# Minibinder variants against a Pneumocystis mitochondrial inner membrane protease subunit

The target is a mitochondrial inner membrane protease subunit from Pneumocystis.

Target sequence: MEPIKSFRVMKNLKIFIQMLALVHFVNEKIFEIYPCSGPSMLPTLNVHGDFLGVDKWNGKNGRGCHVGNIIVAIKPGTTNVRIAKRIIGMPGDIVSKDPLVNSPEFIKVPEGHVWIMGDNLTHSLDSRSYGPVPMALIKGKVVCRVLPSFKWLNNGLSLSSKIAN

Starting binder sequence: MSKINKKKEEPYGYRWVIYGGDPPIYGYLPPSYKPKSDEEIIEIMKELQKEVLEEEGITDEVIIRMRPSDPELEKLEEN

This is the structural model for those sequences.
Amino acid sequence: MEPIKSFRVMKNLKIFIQMLALVHFVNEKIFEIYPCSGPSMLPTLNVHGDFLGVDKWNGKNGRGCHVGNIIVAIKPGTTNVRIAKRIIGMPGDIVSKDPLVNSPEFIKVPEGHVWIMGDNLTHSLDSRSYGPVPMALIKGKVVCRVLPSFKWLNNGLSLSSKIAN
Amino acid sequence: MSKINKKKEEPYGYRWVIYGGDPPIYGYLPPSYKPKSDEEIIEIMKELQKEVLEEEGITDEVIIRMRPSDPELEKLEEN
Repeated sequence: MEPIKSFRVMKNLKIFIQMLALVHFVNEKIFEIYPCSGPSMLPTLNVHGDFLGVDKWNGKNGRGCHVGNIIVAIKPGTTNVRIAKRIIGMPGDIVSKDPLVNSPEFIKVPEGHVWIMGDNLTHSLDSRSYGPVPMALIKGKVVCRVLPSFKWLNNGLSLSSKIAN
Repeated sequence: MSKINKKKEEPYGYRWVIYGGDPPIYGYLPPSYKPKSDEEIIEIMKELQKEVLEEEGITDEVIIRMRPSDPELEKLEEN
């Protein structure tokens, strides 16, 4: 019987399988690169060719997200269609439902939901169409564009120039 | 008298945020503003939307969000 050589081969195979499981875990839980297309986030994102770096650890279910952050979520009413939009309102915020309407209407964002909109307001299907989005649909927070060129996506707000002076 | 464009000294009042511009813009209400109900907040937001559009020169692509000032959250949002 030659159990020692069989054990070494099985040990090396086990280590290799464990490494594959670790790589799979990182992609499922921590960070992923997503291709992005569509006009809804112009001029922030291009219509074609963008690849986004997505923080899944801090962004899943919206737990590390704030107003102004760009997120990847499952489109409401679908099982696997993904969207990239900006958070306009968090639970308890009162937001304008549609800024393009002269008689503005307001909604209080329900608990466990966010209000999301595309940066290109005239070419975006977002919460104005499908309402508040359950936070459970949020898959991660977009932190950068990796391709075609690297760019940190700034989610920060700016102080009004008239107030600052 | 404008109630929406005041130099920040204390984060006591409400913070408003305008989206649709690039970058998004924020400001503060005076600390003396203490709305008592959601309807009162909504009426203030309607007034602020008109006043902000006039003062900032921003067109009808304005989204106003309003909430109580929270300095730790505001630091994160400004990042």

All structures and outcomes here are computed predictions, with no affinity measurements behind them.

## Variant 1: D22T

D22T, in a binder loop, is predicted to be neutral. The starting design cannot be placed reliably on the target, and trading the acidic Asp22 for a small, uncharged threonine does not alter that. The start remains the running best.

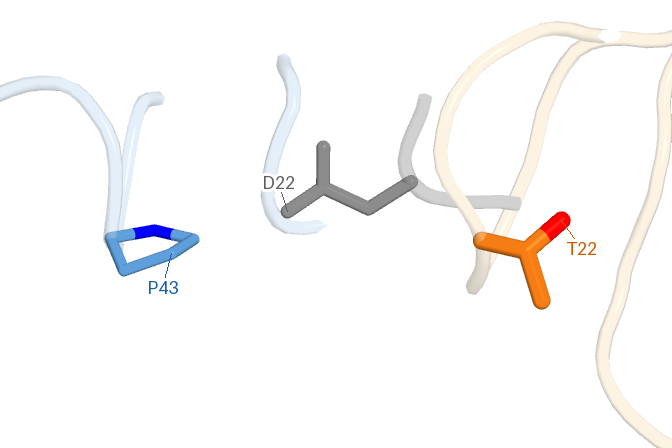
D22T near target Pro43, with the old side chain in gray, the new one in orange and target residues in blue. Throughout, dashed lines are the polar contacts of just the one model drawn; only those that persist from model to model count as bonds in the text.

## Variant 2: E61P

The loop change E61P is predicted to be strongly beneficial. The binder now adopts a well-defined pose, with Pro61 resting against target Pro99 and Leu100. A nonpolar ring probably suits this hydrophobic target loop better than a carboxylate does, and it may also stiffen the approach to the binder's third strand. This variant becomes the running best.

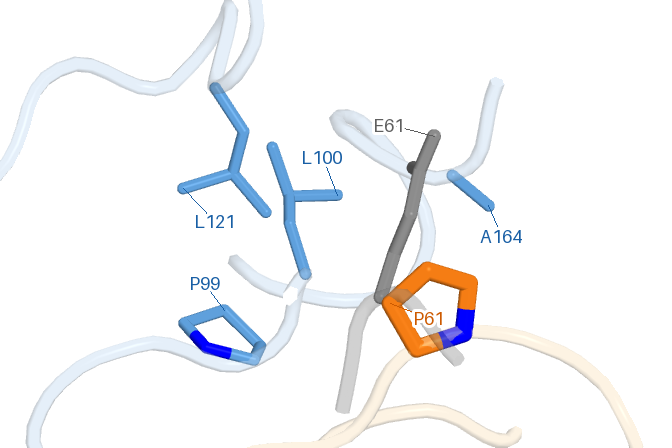
E61P with target Pro99, Leu100, Leu121 and Ala164.

## Variant 3: M66N

In the third strand, M66N is predicted to be strongly deleterious. Binder Met66 makes a backbone-to-backbone hydrogen bond with target Ile94, whereas the asparagine variant has no dependable placement. Asparagine offers the same backbone groups, so the cause may be its lower preference for strands or the loss of a hydrophobic side chain.

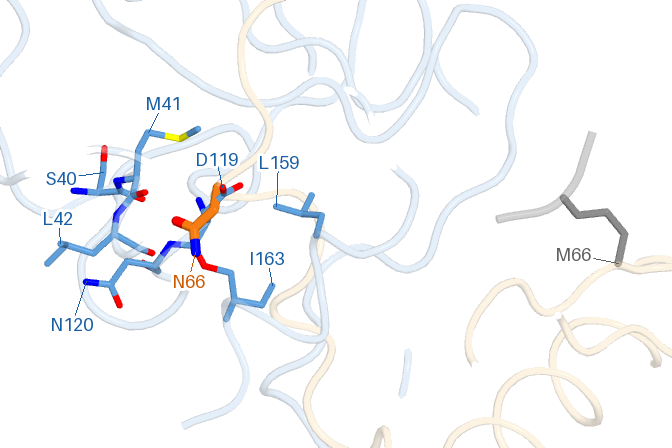
M66N laid onto the earlier design's pose, with target residues including Met41, Leu42, Leu159 and Ile163.

## Variant 4: K46M

K46M, in the first helix, is predicted to be strongly deleterious. Binder Lys46 lies against target Phe106, and with methionine the docking becomes uncertain. Methionine could supply similar nonpolar packing, which suggests that lysine's charged tip matters, although the contacts do not show how.

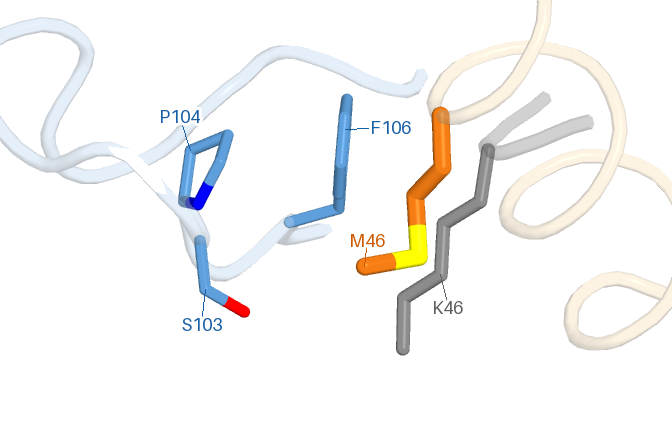
K46M beside target Ser103, Pro104 and Phe106.

## Variant 5: E74D

Shortening an acidic side chain in the second helix with E74D is predicted to be beneficial. Neither Glu74 nor Asp74 keeps a consistent contact with the target, and binder Arg67 loses its salt bridge to target Asp93, so the contacts do not explain the gain. The running best is now E61P+E74D.

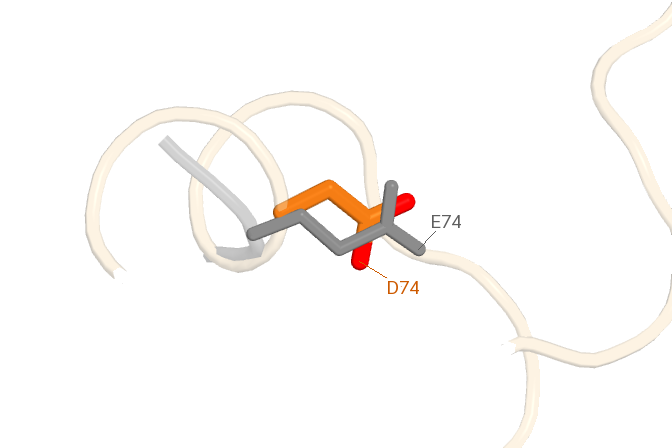
E74D, with no target residue close enough to draw.

## Variant 6: R65Y

The third-strand change R65Y is predicted to be strongly deleterious. Binder Arg65 lies against target Val67, Asp93 and Val95 and forms a salt bridge with the aspartate. With tyrosine, no reliable binding mode emerges. The site appears to suit a flexible chain with a positive tip, and tyrosine's rigid, neutral ring provides neither.

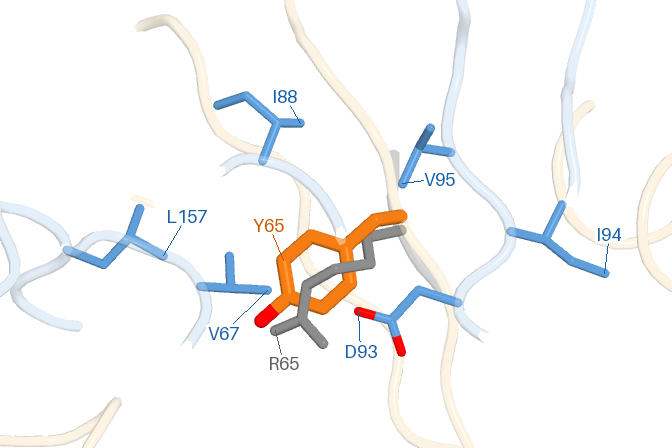
R65Y among target residues including Val67, Asp93 and Val95.

## Variant 7: R67S

Further along that strand, R67S is predicted to be deleterious. Binder Arg67 still sits against target Asp93 in the running best, while the short serine only grazes it. Reduced reach and the loss of a positive charge near this acid may account for the decline. A new contact between binder Leu73 and target His66 does not compensate.

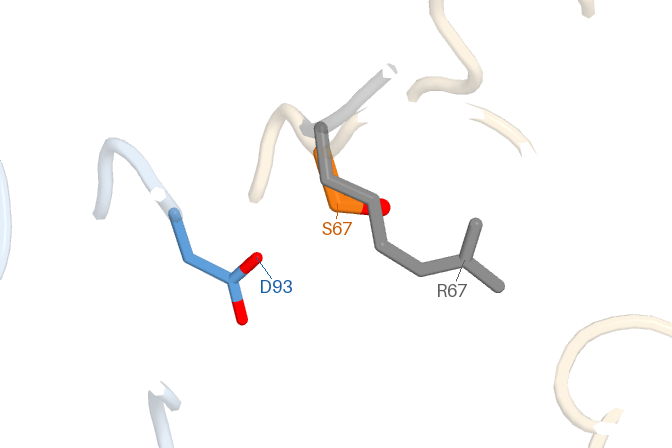
R67S next to target Asp93.

## Variant 8: I64M

I64M, also in the third strand, is predicted to be beneficial. Like isoleucine, Met64 hydrogen-bonds through its backbone to target Ser96 and touches target Phe106. Elsewhere, binder Ile63 gains contact with target Ile163, while binder Asp38 loses contact with target Ile94. The unbranched methionine may let the strand settle more comfortably. The running best becomes E61P+I64M+E74D.

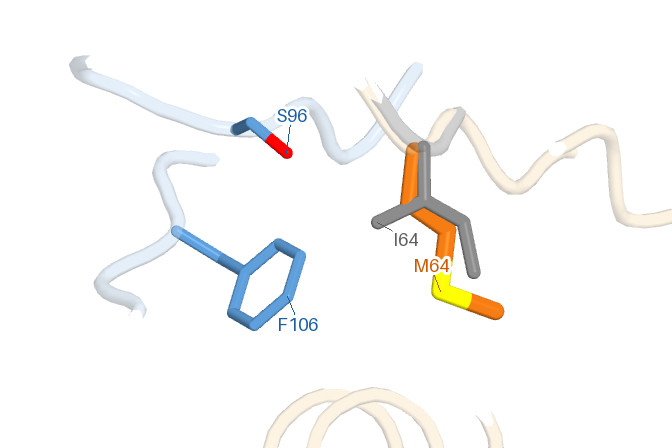
I64M with target Ser96 and Phe106.

## Variant 9: Y19W

Enlarging an aromatic ring in the first strand with Y19W is predicted to be neutral. Binder Tyr19 only brushes target Leu157 and Ile163, whereas tryptophan packs against target Ile88 and Leu159. However, the salt bridge from binder Arg65 to target Asp93 disappears, and the two effects may cancel. Tyr19 stays.

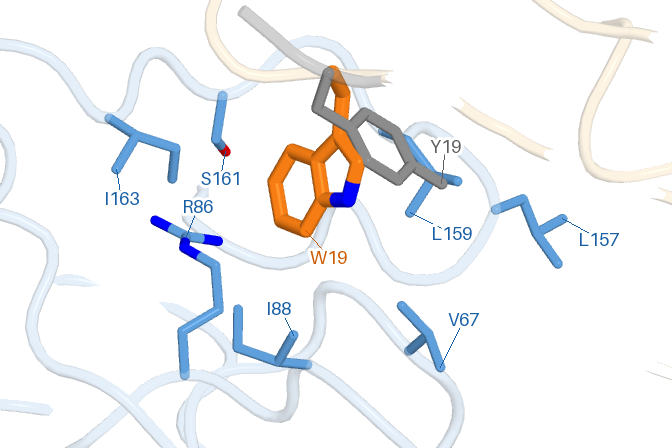
Y19W among target residues including Ile88, Leu157, Leu159 and Ile163.

## Variant 10: M45I

In the first helix, M45I is predicted to be strongly deleterious. Binder Met45 contacts both Ile94 and Phe106 of the target, and isoleucine leaves the complex poorly defined. Hydrophobicity alone seems insufficient: the shorter, beta-branched side chain may fit this patch badly, and it is generally less favorable in a helix.

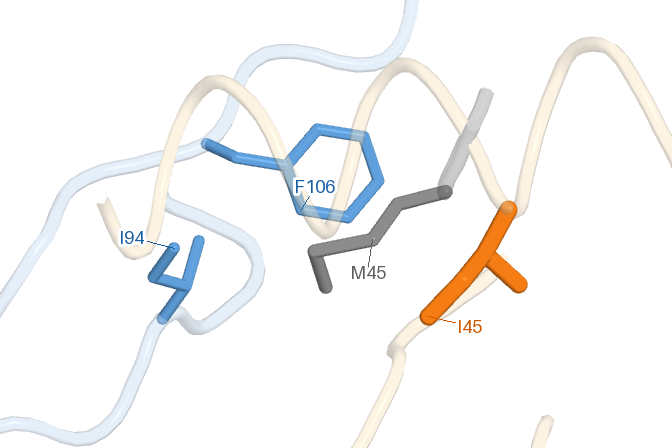
M45I laid onto the earlier design's pose, with target Ile94 and Phe106.

## Variant 11: I42L

I42L, one helical turn earlier, is predicted to be deleterious. Binder Ile42 touches target Ile94 and Phe106, but leucine keeps only the phenylalanine contact. The two side chains are the same size, so the position of the branch probably decides whether both partners are reached.

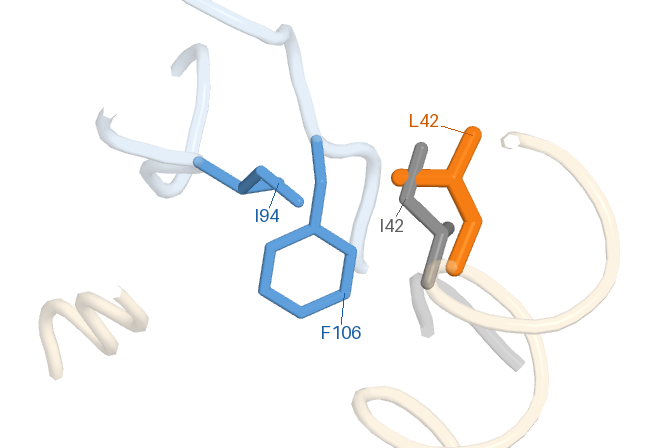
I42L beside target Ile94 and Phe106.

## Variant 12: D22E

Lengthening a loop side chain with D22E is predicted to be neutral. Neither acid engages the target consistently, so the extra methylene apparently has little to act on. The running best keeps Asp22.

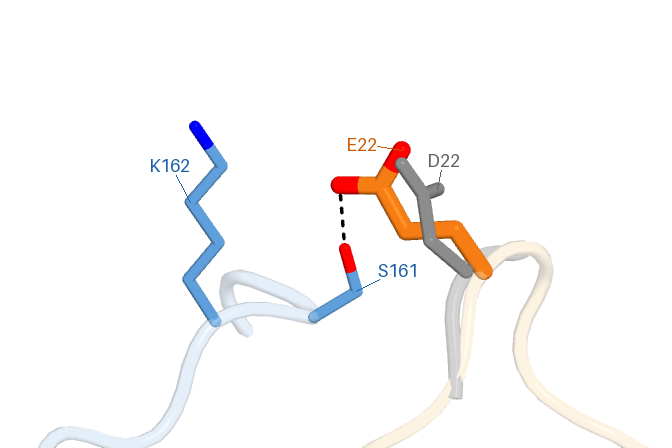
D22E near target Ser161 and Lys162.

## Variant 13: P35V

P35V, in another binder loop, is predicted to be neutral. Neither proline nor valine makes a lasting target contact, and the backbone restraint of the ring seems unimportant here. The change is not carried forward.

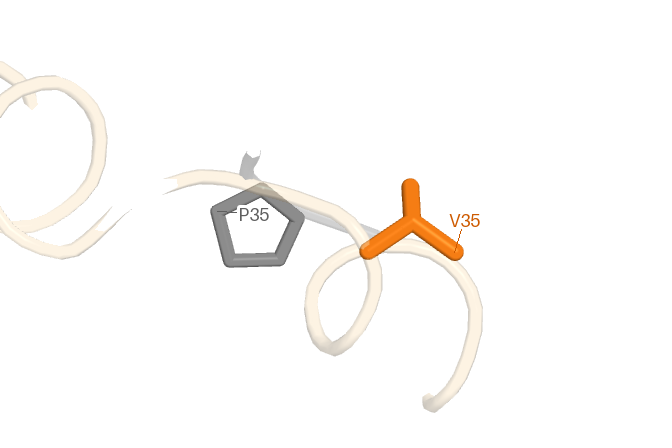
P35V, with no target residue near enough to show.

## Variant 14: K46W

Back in the first helix, K46W is predicted to be strongly deleterious. Binder Lys46 leans on target Phe106, and although tryptophan could in principle stack on that ring, the variant has no trustworthy pose. Bulk may contribute, but the slimmer methionine also fares badly, pointing to the lost charge or added hydrophobicity as a shared cause.

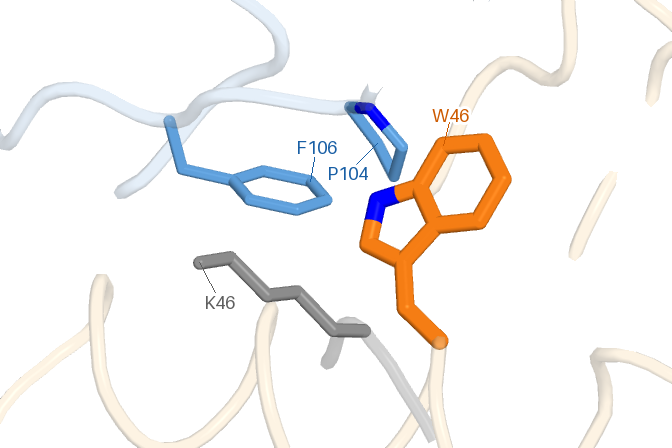
K46W laid onto the earlier design's pose, with target Pro104 and Phe106.

## Variant 15: R65M

R65M, in the third strand, is predicted to be strongly deleterious. Methionine preserves arginine's packing against target Val67, Asp93 and Val95, but the salt bridge is gone and the binder shifts position. Together with R65Y, this suggests a need for positive charge here. The bridge itself may not be the whole explanation, since Y19W loses it at no net cost while retaining the arginine.

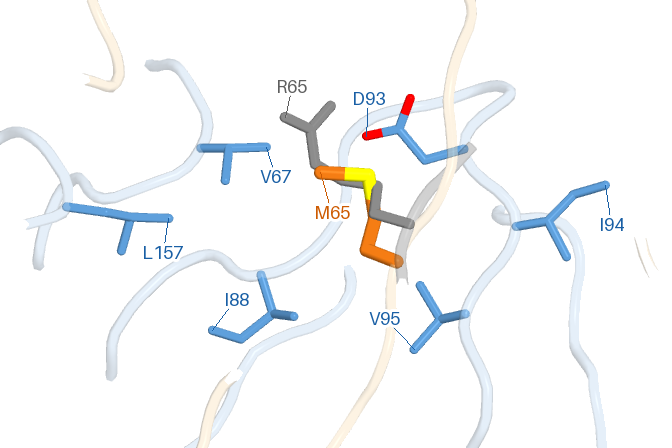
R65M among target residues including Val67, Asp93 and Val95.

## Variant 16: E77W

The second-helix change E77W is predicted to be neutral. Binder Glu77 touches target Leu157, whereas tryptophan finds no stable partner, and binder Ile63 also loses its contact with target Ile163. Both contacts therefore appear dispensable. The running best is unchanged.

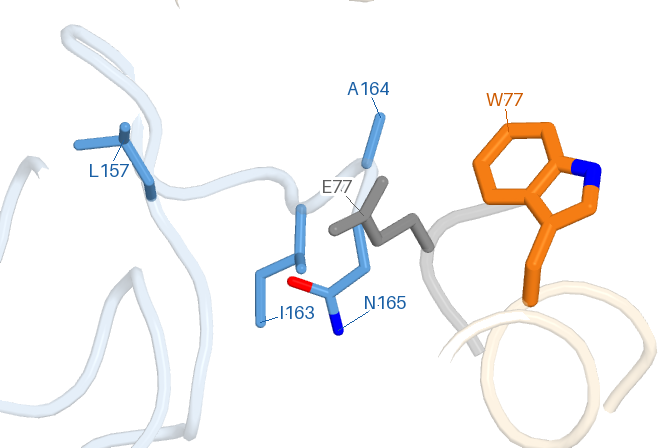
E77W near target Leu157, Ile163, Ala164 and Asn165.

## Overall best: E61P+I64M+E74D

The best design carries E61P+I64M+E74D, a combination predicted to be strongly beneficial relative to the start, and its interface is modelled with confidence.

Final binder sequence: MSKINKKKEEPYGYRWVIYGGDPPIYGYLPPSYKPKSDEEIIEIMKELQKEVLEEEGITDPVIMRMRPSDPELDKLEEN

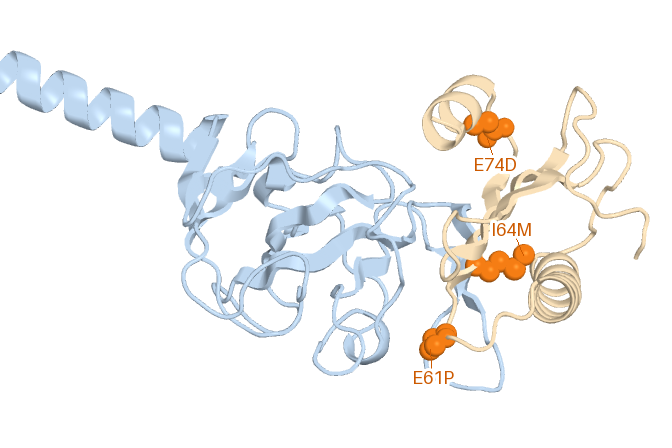
The whole final complex, with the target in pale blue, the binder in pale orange and the side chains changed by E61P+I64M+E74D as orange spheres.

## What this target wants from a binder

The predictions favor a binder strand that pairs with a target strand, through backbone hydrogen bonds from binder Met64 and Met66 to target Ser96 and Ile94, respectively. Methionine is preferred over isoleucine at position 64 and over asparagine at 66. Just before the strand, proline at 61 suits target Pro99 and Leu100 far better than glutamate does. Binder Ile63 adds nonpolar contacts with target Ile88, Pro99, Met117 and Ile163, although no variant changes it.

Near target Asp93, the predictions favor long, positive side chains: arginine at binder position 65 above all, and at 67 as well.

The binder's first helix covers target Ile94 and Phe106, where shape appears to count as much as hydrophobicity. The favored residues are isoleucine at 42, methionine at 45 and lysine at 46. Binder Ile41 also touches target Ile94, and binder Asp38 forms a salt bridge with target Lys108, but neither position is varied.

The changes to avoid are those that remove the positive side chains at binder positions 46, 65 or 67, alter the branching at 42 or 45, or put asparagine at 66. The substitutions tried at 19, 22, 35 and 77 make little predicted difference, while aspartate is favored at 74 for reasons the contacts do not reveal.